Redesigning a nanobody against a Brevibacillus DUF1934 protein

Target, a DUF1934 domain-containing protein from Brevibacillus: MQDVLLDLHSKQRSGGQLEEVTQRYHSKAVAKPSGWFFSYHESIGDVGEVRTVLKISDAEVTILRQGSLEMKQRFQSGVSTESIYHSPFGRFRMKVHTRRMQVTKEGNRPTAVDISYQLWLNDAYVGEVDLAFQLDWR

Starting nanobody: EVQLVESGGGLVQPGGSLRLSCAASGYTLGGKINGWYRQAPGKGREFVAAIFSETNKNYADSVKGRFTISRDNSKNTVYLQMNSLRAEDTAVYYCAALRISANPALYWGQGTQVTVSS

A model of the two together, with the target as the first chain:
Amino acid sequence: MQDVLLDLHSKQRSGGQLEEVTQRYHSKAVAKPSGWFFSYHESIGDVGEVRTVLKISDAEVTILRQGSLEMKQRFQSGVSTESIYHSPFGRFRMKVHTRRMQVTKEGNRPTAVDISYQLWLNDAYVGEVDLAFQLDWR
Amino acid sequence: EVQLVESGGGLVQPGGSLRLSCAASGYTLGGKINGWYRQAPGKGREFVAAIFSETNKNYADSVKGRFTISRDNSKNTVYLQMNSLRAEDTAVYYCAALRISANPALYWGQGTQVTVSS
């Protein structure tokens, strides 16, 4: 496994409000035939930790969270995907429509992922999200 | 810093009503999942109600038909209207907020006591 710094930047537009988040994580990276896997931990407010895996391949990016929250988001340009979001407030059916996904690579290593997507919970529109990961392989 | 501050708790007779409020600062409640948990003495926290939108609300079976969750985004406040209160509703009620899809975050208030007693 290799240590990689993972910078996350997200912008969410909901009901005329913009929310912007920037975070840095220390991840462990592993190459597999299906793509690169980046594992890291997220602290979720006051409550506890979530183990997160970011899977990156040329055509698909997946975020898997397990712990205080359980979710799987799969991104593929032009595709709508559905999953169950398990939270302390119950289960929500999450729909994601990926408008655009771009993976930037240096050689065989991803260095950036940029995703633009729309989000629904239980058929109610949440908003639009621009999500960016930067991967520093040092 | 994010703060969730509950208010509106107190002593009420069985069959009575209370309205709890949860005001947020440092955090915008609109576009997130907001909710209430409660904890009776000697018991674990129990889910009560959650709201994402006016058409997307969840309730525990024990409170359906008696409690109503709502949110006023202009006041950055979530409410729990509690009607037909029973002794078993006695608990500390905690407000919570969950940010979705961006970097997730879950925040809790300090709690407000509700006591239902004749």

The site is a face of target strands bordered by loops. Target Phe89 projects from one loop into a pocket formed by binder Ile33, Tyr37, Phe47, Ala50, Ala96, Leu98 and Leu106. Binder Phe52 covers a hydrophobic patch of target Leu121, Ala124 and Val126, while binder Lys32 and Arg99 form salt bridges with target Glu19. Numbering runs sequentially along each chain, without an antibody scheme.

All structures and outcomes here are predicted by computer, and none is measured. Each step modifies the template, the best design so far, and is compared with it.

1. R99D with L106F is predicted to be tolerated, with no net gain, and the template stands. In CDR3, Asp99 trades the salt bridge for a like charge beside target Glu19. Phe106 keeps leucine's contacts with target Val47 and Phe89, adds Pro88, and makes a backbone hydrogen bond with Asp46. A loss and a gain may be cancelling.

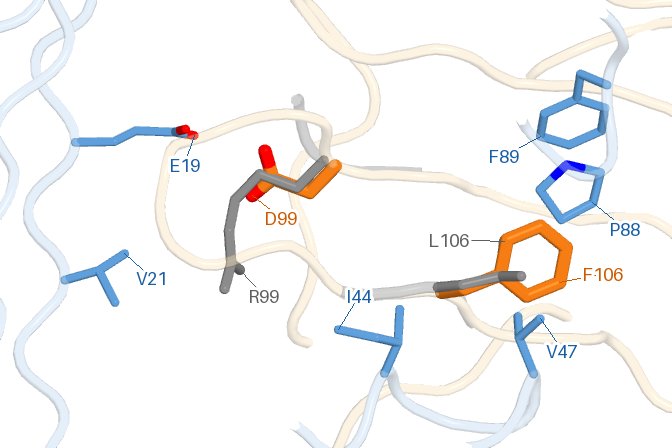
L106F and R99D near target Glu19, Val47, Pro88 and Phe89, with old side chains gray, new ones orange and target residues blue. Here and below, any dashes link polar atoms that lie close in one sampled model; some don't hold up in repeat predictions, and the text doesn't count them.

2. S101G is predicted to be advantageous and becomes the template. Both serine and glycine only graze the target, around Gln12, Gln73 and Tyr117. The neighboring binder Ile100, however, now reaches target Leu119 and Val126, though binder Leu106 leaves Val47. Glycine's backbone freedom probably lets CDR3 settle against the hydrophobic patch.

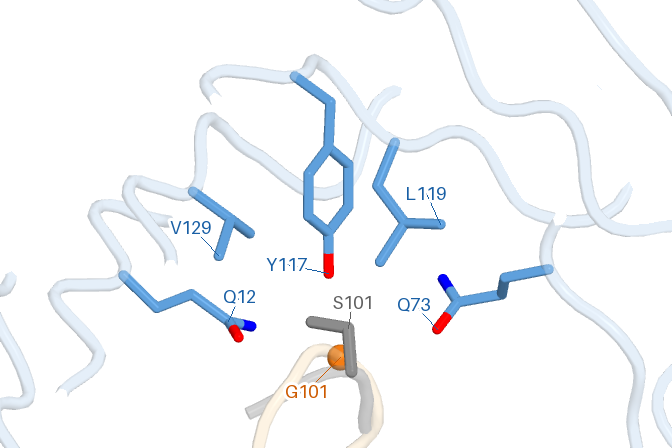
S101G beside target Gln12, Gln73, Tyr117 and Leu119.

3. With G30A and K32Y in CDR1, the nanobody is predicted to bind more tightly, and both replacements are carried forward. Ala30 rests against target Ser14, where glycine had no steady contact. Tyr32 gives up the salt bridge to target Glu19 but lies along that side chain and hydrogen-bonds to it. Binder Leu106 regains target Val47, while Ile100 loses Tyr85 and Leu119. The credit cannot be divided between the two replacements.

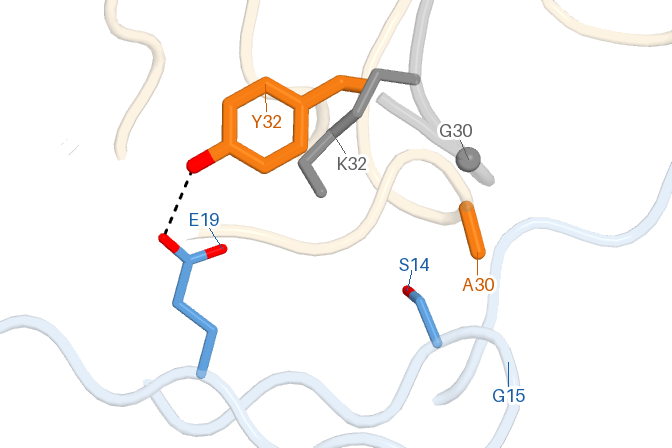
K32Y and G30A with target Ser14, Gly15 and Glu19.

4. N56Y plus R99M is predicted to be severely damaging. In CDR2, Tyr56 still touches target Asn122 but bonds to its backbone instead of its side chain. Met99 abandons the salt bridge with target Glu19 to lie against Gln12 and Val21. Framework Tyr37 and Trp108 also lose their packing with target Pro88 and Val47, so the cost may be spread across the interface.

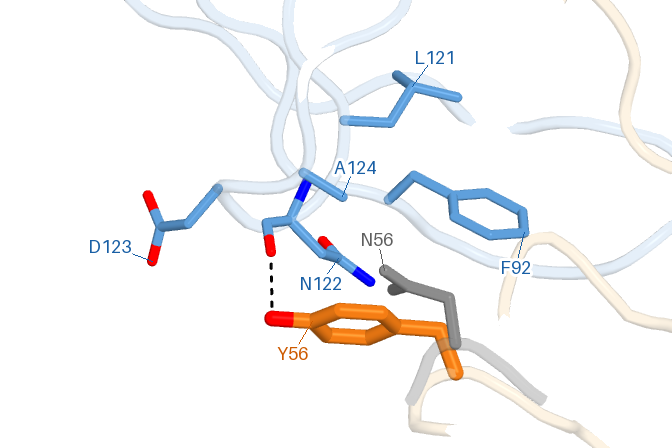
N56Y near target Phe92, Leu121 and Asn122.

5. P104L scores about level with the template, which stays. Leucine retains proline's contacts with target Ile44, Arg65 and Leu69 and extends to Glu42 and Val50, while binder Tyr37 slips off target Pro88. There is evidently room for a larger side chain in this part of CDR3, but no predicted reward.

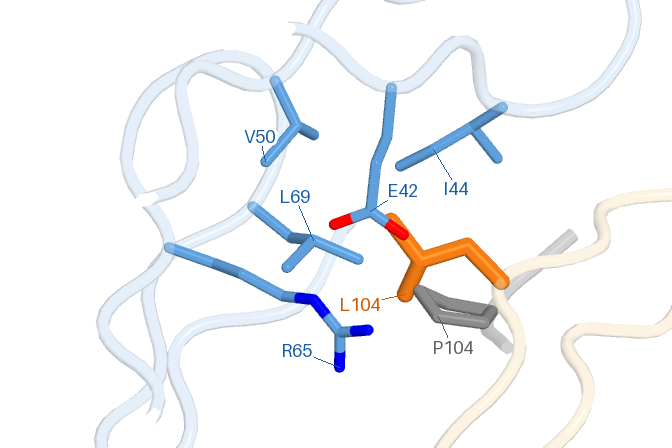
P104L among target Glu42, Ile44, Val50, Arg65 and Leu69.

6. Combining A30L and G35H gives a design far inferior by the score. Leu30 leaves target Ser14 for Val126, and His35 presses on target Phe89, which glycine hardly reached. The nanobody shifts, losing the contact of its Ile33 with target Leu121 and the hydrogen bond from its Tyr37 to the Pro88 backbone. Histidine may crowd the Phe89 pocket, although Leu30 could contribute.

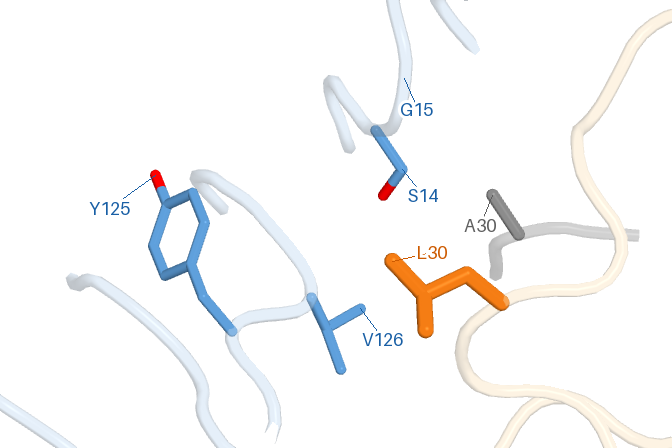
A30L with target Ser14, Gly15 and Val126.

7. The G35Q and N103H variant is predicted to bind much more weakly. His103 stays against target Leu8 and Val21 but lacks asparagine's hydrogen bond to Ser10. Gln35 meets target Phe89, and again the nanobody moves, pulling its Ala30 off target Ser14 and its Ile33 off Leu121. The recurrence suggests that the empty space beside binder Gly35 is needed.

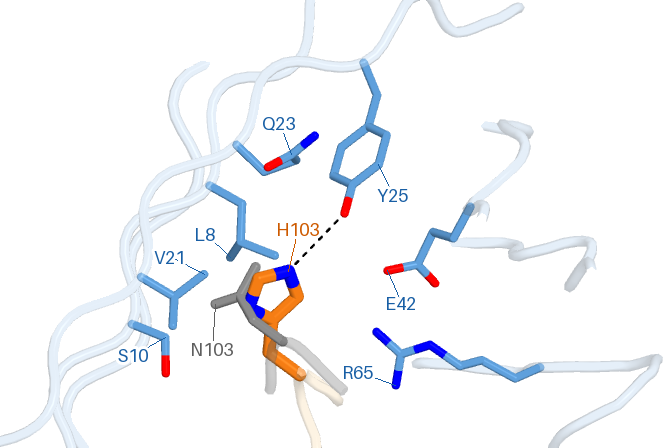
N103H near target Leu8, Ser10 and Val21.

8. Y32Q together with I100T is predicted to be very damaging. Gln32 merely brushes target Glu19, losing both the ring contact and the hydrogen bond. The smaller, more polar Thr100 keeps target Leu121 but loses Val126 and the backbone bond to Gln12. Binder Ala30 also leaves target Ser14, so the grip seems to loosen in both CDR1 and CDR3.

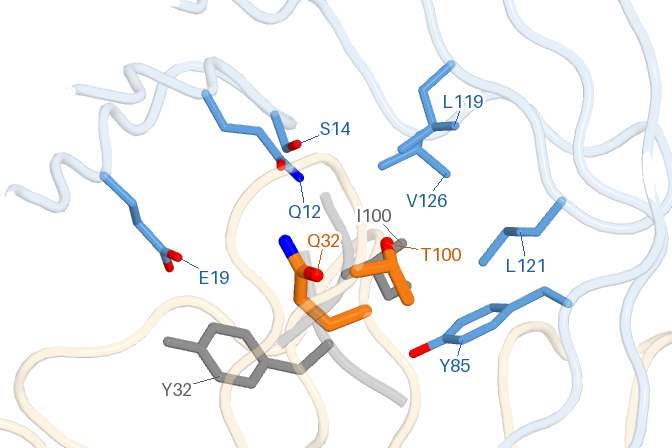
I100T and Y32Q with target Gln12, Glu19, Leu121 and Val126.

9. T28N with F52E is inferior by the score. Asn28 preserves threonine's contact with target Gln17 and adds a hydrogen bond. Glu52, by contrast, scarcely meets target Leu121, Ala124 and Val126, which the phenyl ring covered. A carboxylate is a poor partner for that nonpolar surface and is the likelier cause.

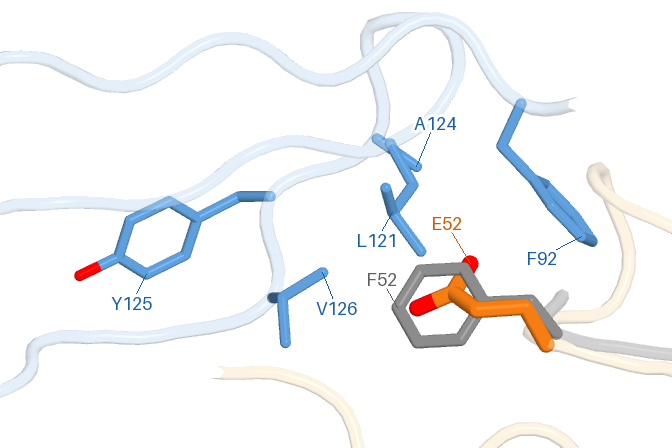
F52E facing target Leu121, Ala124 and Val126.

10. For I100R with L106F, predicted binding is much weaker. Arg100 still lies on target Leu121 and Val126 but loses the backbone bond to Gln12. Phe106 exchanges target Ile44 for Pro88, keeping Val47 and Phe89. These modest changes hardly explain so large a drop; the cost of burying a charge against the hydrophobic patch might.

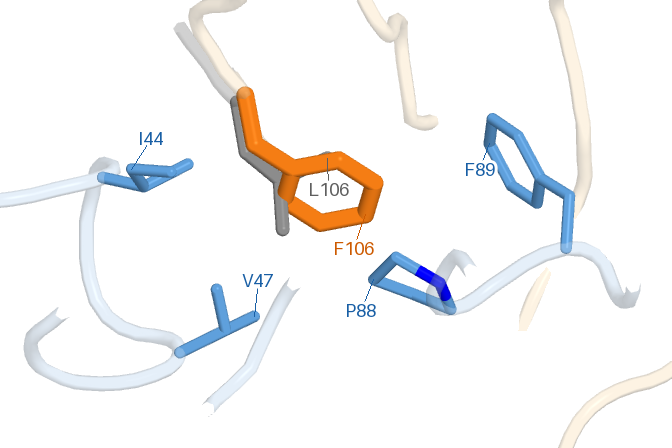
L106F with target Ile44, Val47, Pro88 and Phe89.

11. R99Y alone is predicted to be tolerated, and the template keeps arginine. Tyrosine forfeits the salt bridge with target Glu19 and settles against Gln12 and Val21, with a few contacts lost elsewhere. As step 1 also suggests, this salt bridge looks dispensable, perhaps because solvent exposure makes it worth little.

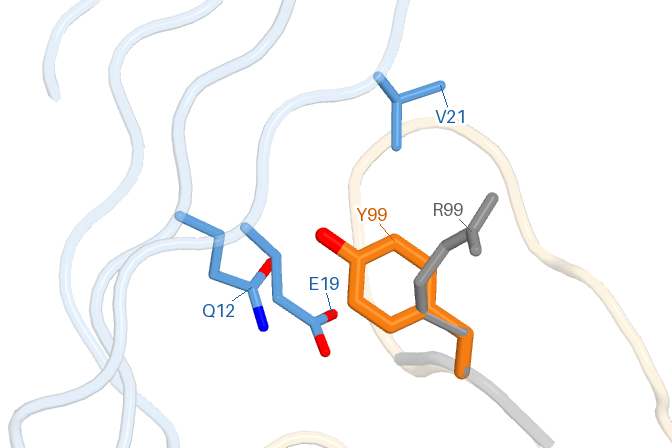
R99Y beside target Gln12, Glu19 and Val21.

12. L98I and A102F together are predicted to be damaging. Phe102 keeps alanine's backbone bond to target Arg65 and its contact with Leu131, and also reaches Leu8, Ile63 and Phe133. But the β-branched Ile98 loses target Leu69 and Tyr85 while gaining Pro88, and binder Leu106 comes away from Phe89. The added bulk apparently does not repay the disturbance around that pocket.

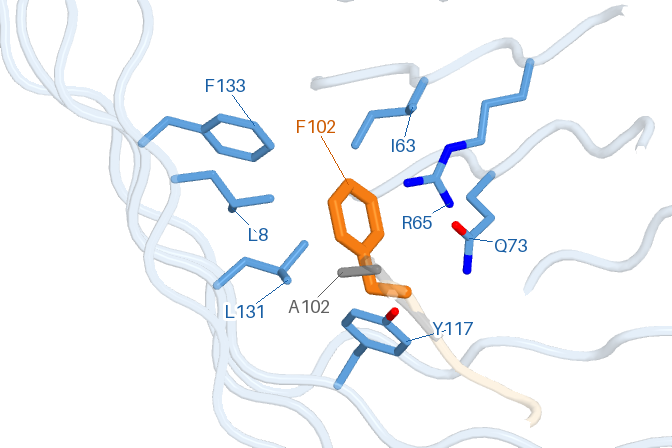
A102F among target Leu8, Ile63, Arg65, Leu131 and Phe133.

13. Y32F paired with I100T is predicted to bind more weakly. Phe32 still lies against target Glu19 but has no hydroxyl to bond with it. Thr100 hydrogen-bonds to target Gln12 and again loses Val126. This design differs from that of step 8 only at position 32 and suffers less, suggesting that the ring itself is useful.

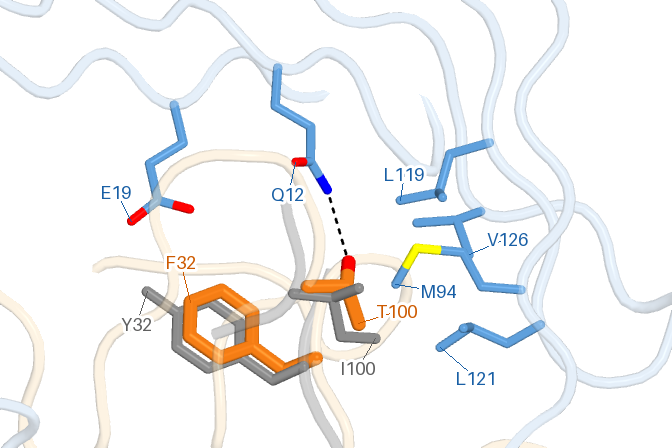
I100T and Y32F near target Gln12, Glu19, Leu121 and Val126.

14. On its own, N56Y is inferior by the score. Tyrosine keeps a hydrogen bond to target Asn122 and adds Phe92 and the Arg91 backbone, while binder Leu106 loses target Val47. The contacts offer no clear reason for the decline. It is milder than in step 4, so Met99 probably adds to the damage there.

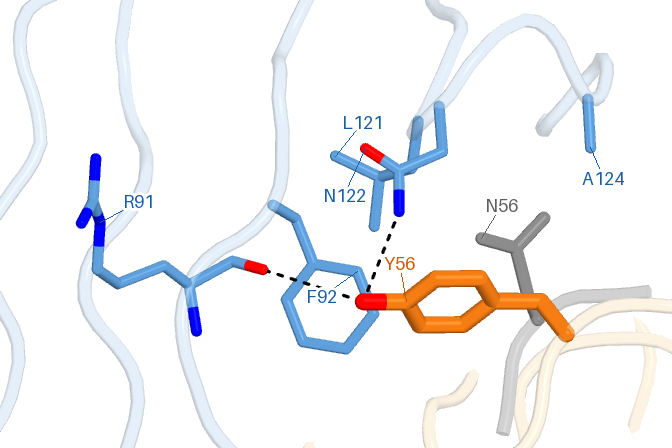
N56Y with target Arg91, Phe92 and Asn122.

15. Weaker binding is predicted for A50M with A102K. Met50 adds target Phe92 to alanine's contact with Phe89, but binder Asn58 loses its hydrogen bond to the Phe89 backbone. Lys102 leaves target Arg65 and Leu131 for Ser10, Lys11, Gln12 and Glu19. Either pocket crowding or the displaced CDR3 tip could be responsible.

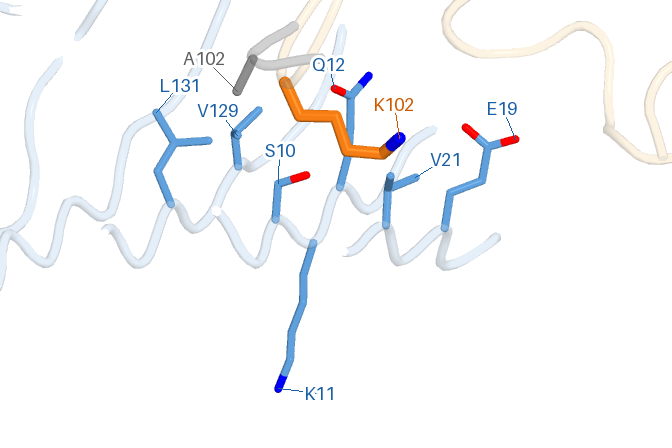
A102K near target Ser10, Lys11, Gln12, Glu19 and Leu131.

16. I100L with L106F is superior by the score and becomes the template. Leu100 loses the backbone bond to target Gln12 but adds Tyr85 to Leu121 and Val126. Phe106 holds target Ile44, Val47 and Phe89 and gains Pro88. Only position 100 separates this design from that of step 10, so leucine is strongly preferred to arginine there, presumably for its hydrophobic fit. The contribution of Phe106 remains unseparated.

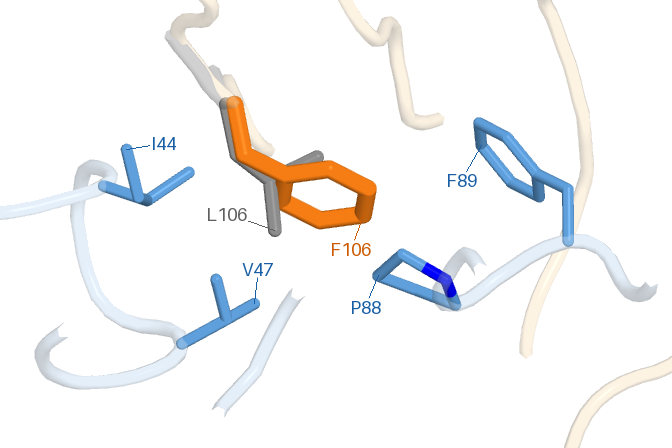
L106F against target Ile44, Val47, Pro88 and Phe89.

17. F52L plus F106I is predicted to be damaging. Leu52 gains target Phe92 but no longer reaches Tyr125 or Val126, and Ile106 loses target Pro88. Both replacements remain hydrophobic, which suggests that the breadth of a ring matters at one or both sites.

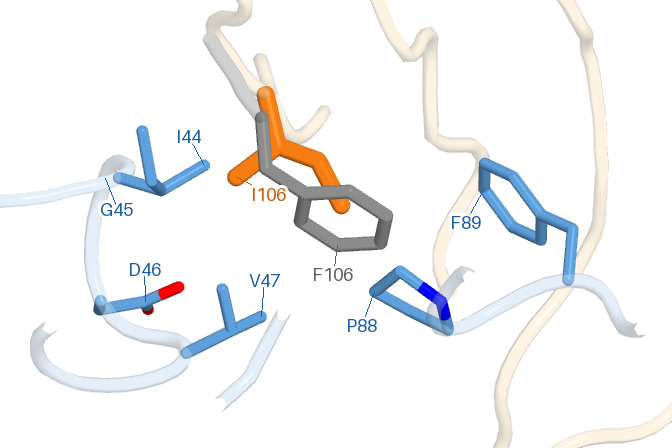
F106I with target Ile44, Val47, Pro88 and Phe89.

18. Y32F with G35K is predicted to bind far more weakly. Phe32 loses the hydrogen bond and almost all contact with target Glu19, while Lys35 pushes against target Phe89. The nanobody shifts, and its Ile33 and Tyr37 lose their hold on target Leu121 and the Pro88 backbone. This shift accompanies every replacement of Gly35, making lysine the main suspect.

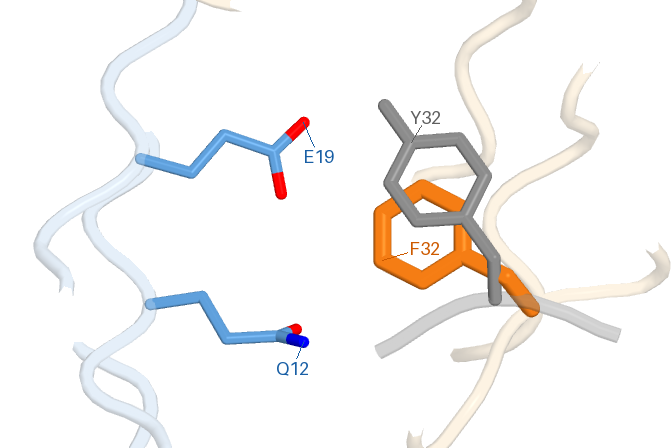
Y32F beside target Gln12 and Glu19.

The best design is that of step 16, carrying G30A, K32Y, I100L, S101G and L106F. It is far superior to the start by the score, and its interface is predicted with confidence.

Final nanobody: EVQLVESGGGLVQPGGSLRLSCAASGYTLAGYINGWYRQAPGKGREFVAAIFSETNKNYADSVKGRFTISRDNSKNTVYLQMNSLRAEDTAVYYCAALRLGANPAFYWGQGTQVTVSS

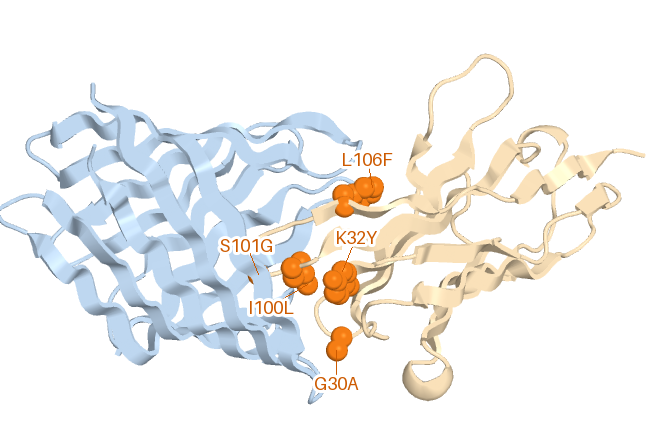
The final complex, with the target pale blue, the binder pale orange and side chains that differ from the start as orange spheres.

The predictions favor a binder that encloses target Phe89 in a hydrophobic pocket, with binder Gly35 leaving room, Ala50 and Leu98 lining it, Tyr37 bonding to the target Pro88 backbone, and Phe106 extending toward target Ile44 and Val47. Over target Leu121 and Val126, they favor an aromatic ring at binder position 52 and leucine at 100, followed by a flexible Gly101. On the polar side, they favor binder Ala30 against target Ser14, Tyr32 offering both ring and hydroxyl to target Glu19, and the compact Asn56 beside target Asn122.

Binder positions 99 and 104 allow some variation without predicted gain. The changes to avoid, mostly inferred from paired replacements, are bulky side chains at 35, charged or polar ones at 52 and 100, and large ones at 56 and 102. Extra contacts alone do not improve predicted binding, especially when the hold on target Pro88 and Phe89 is disturbed.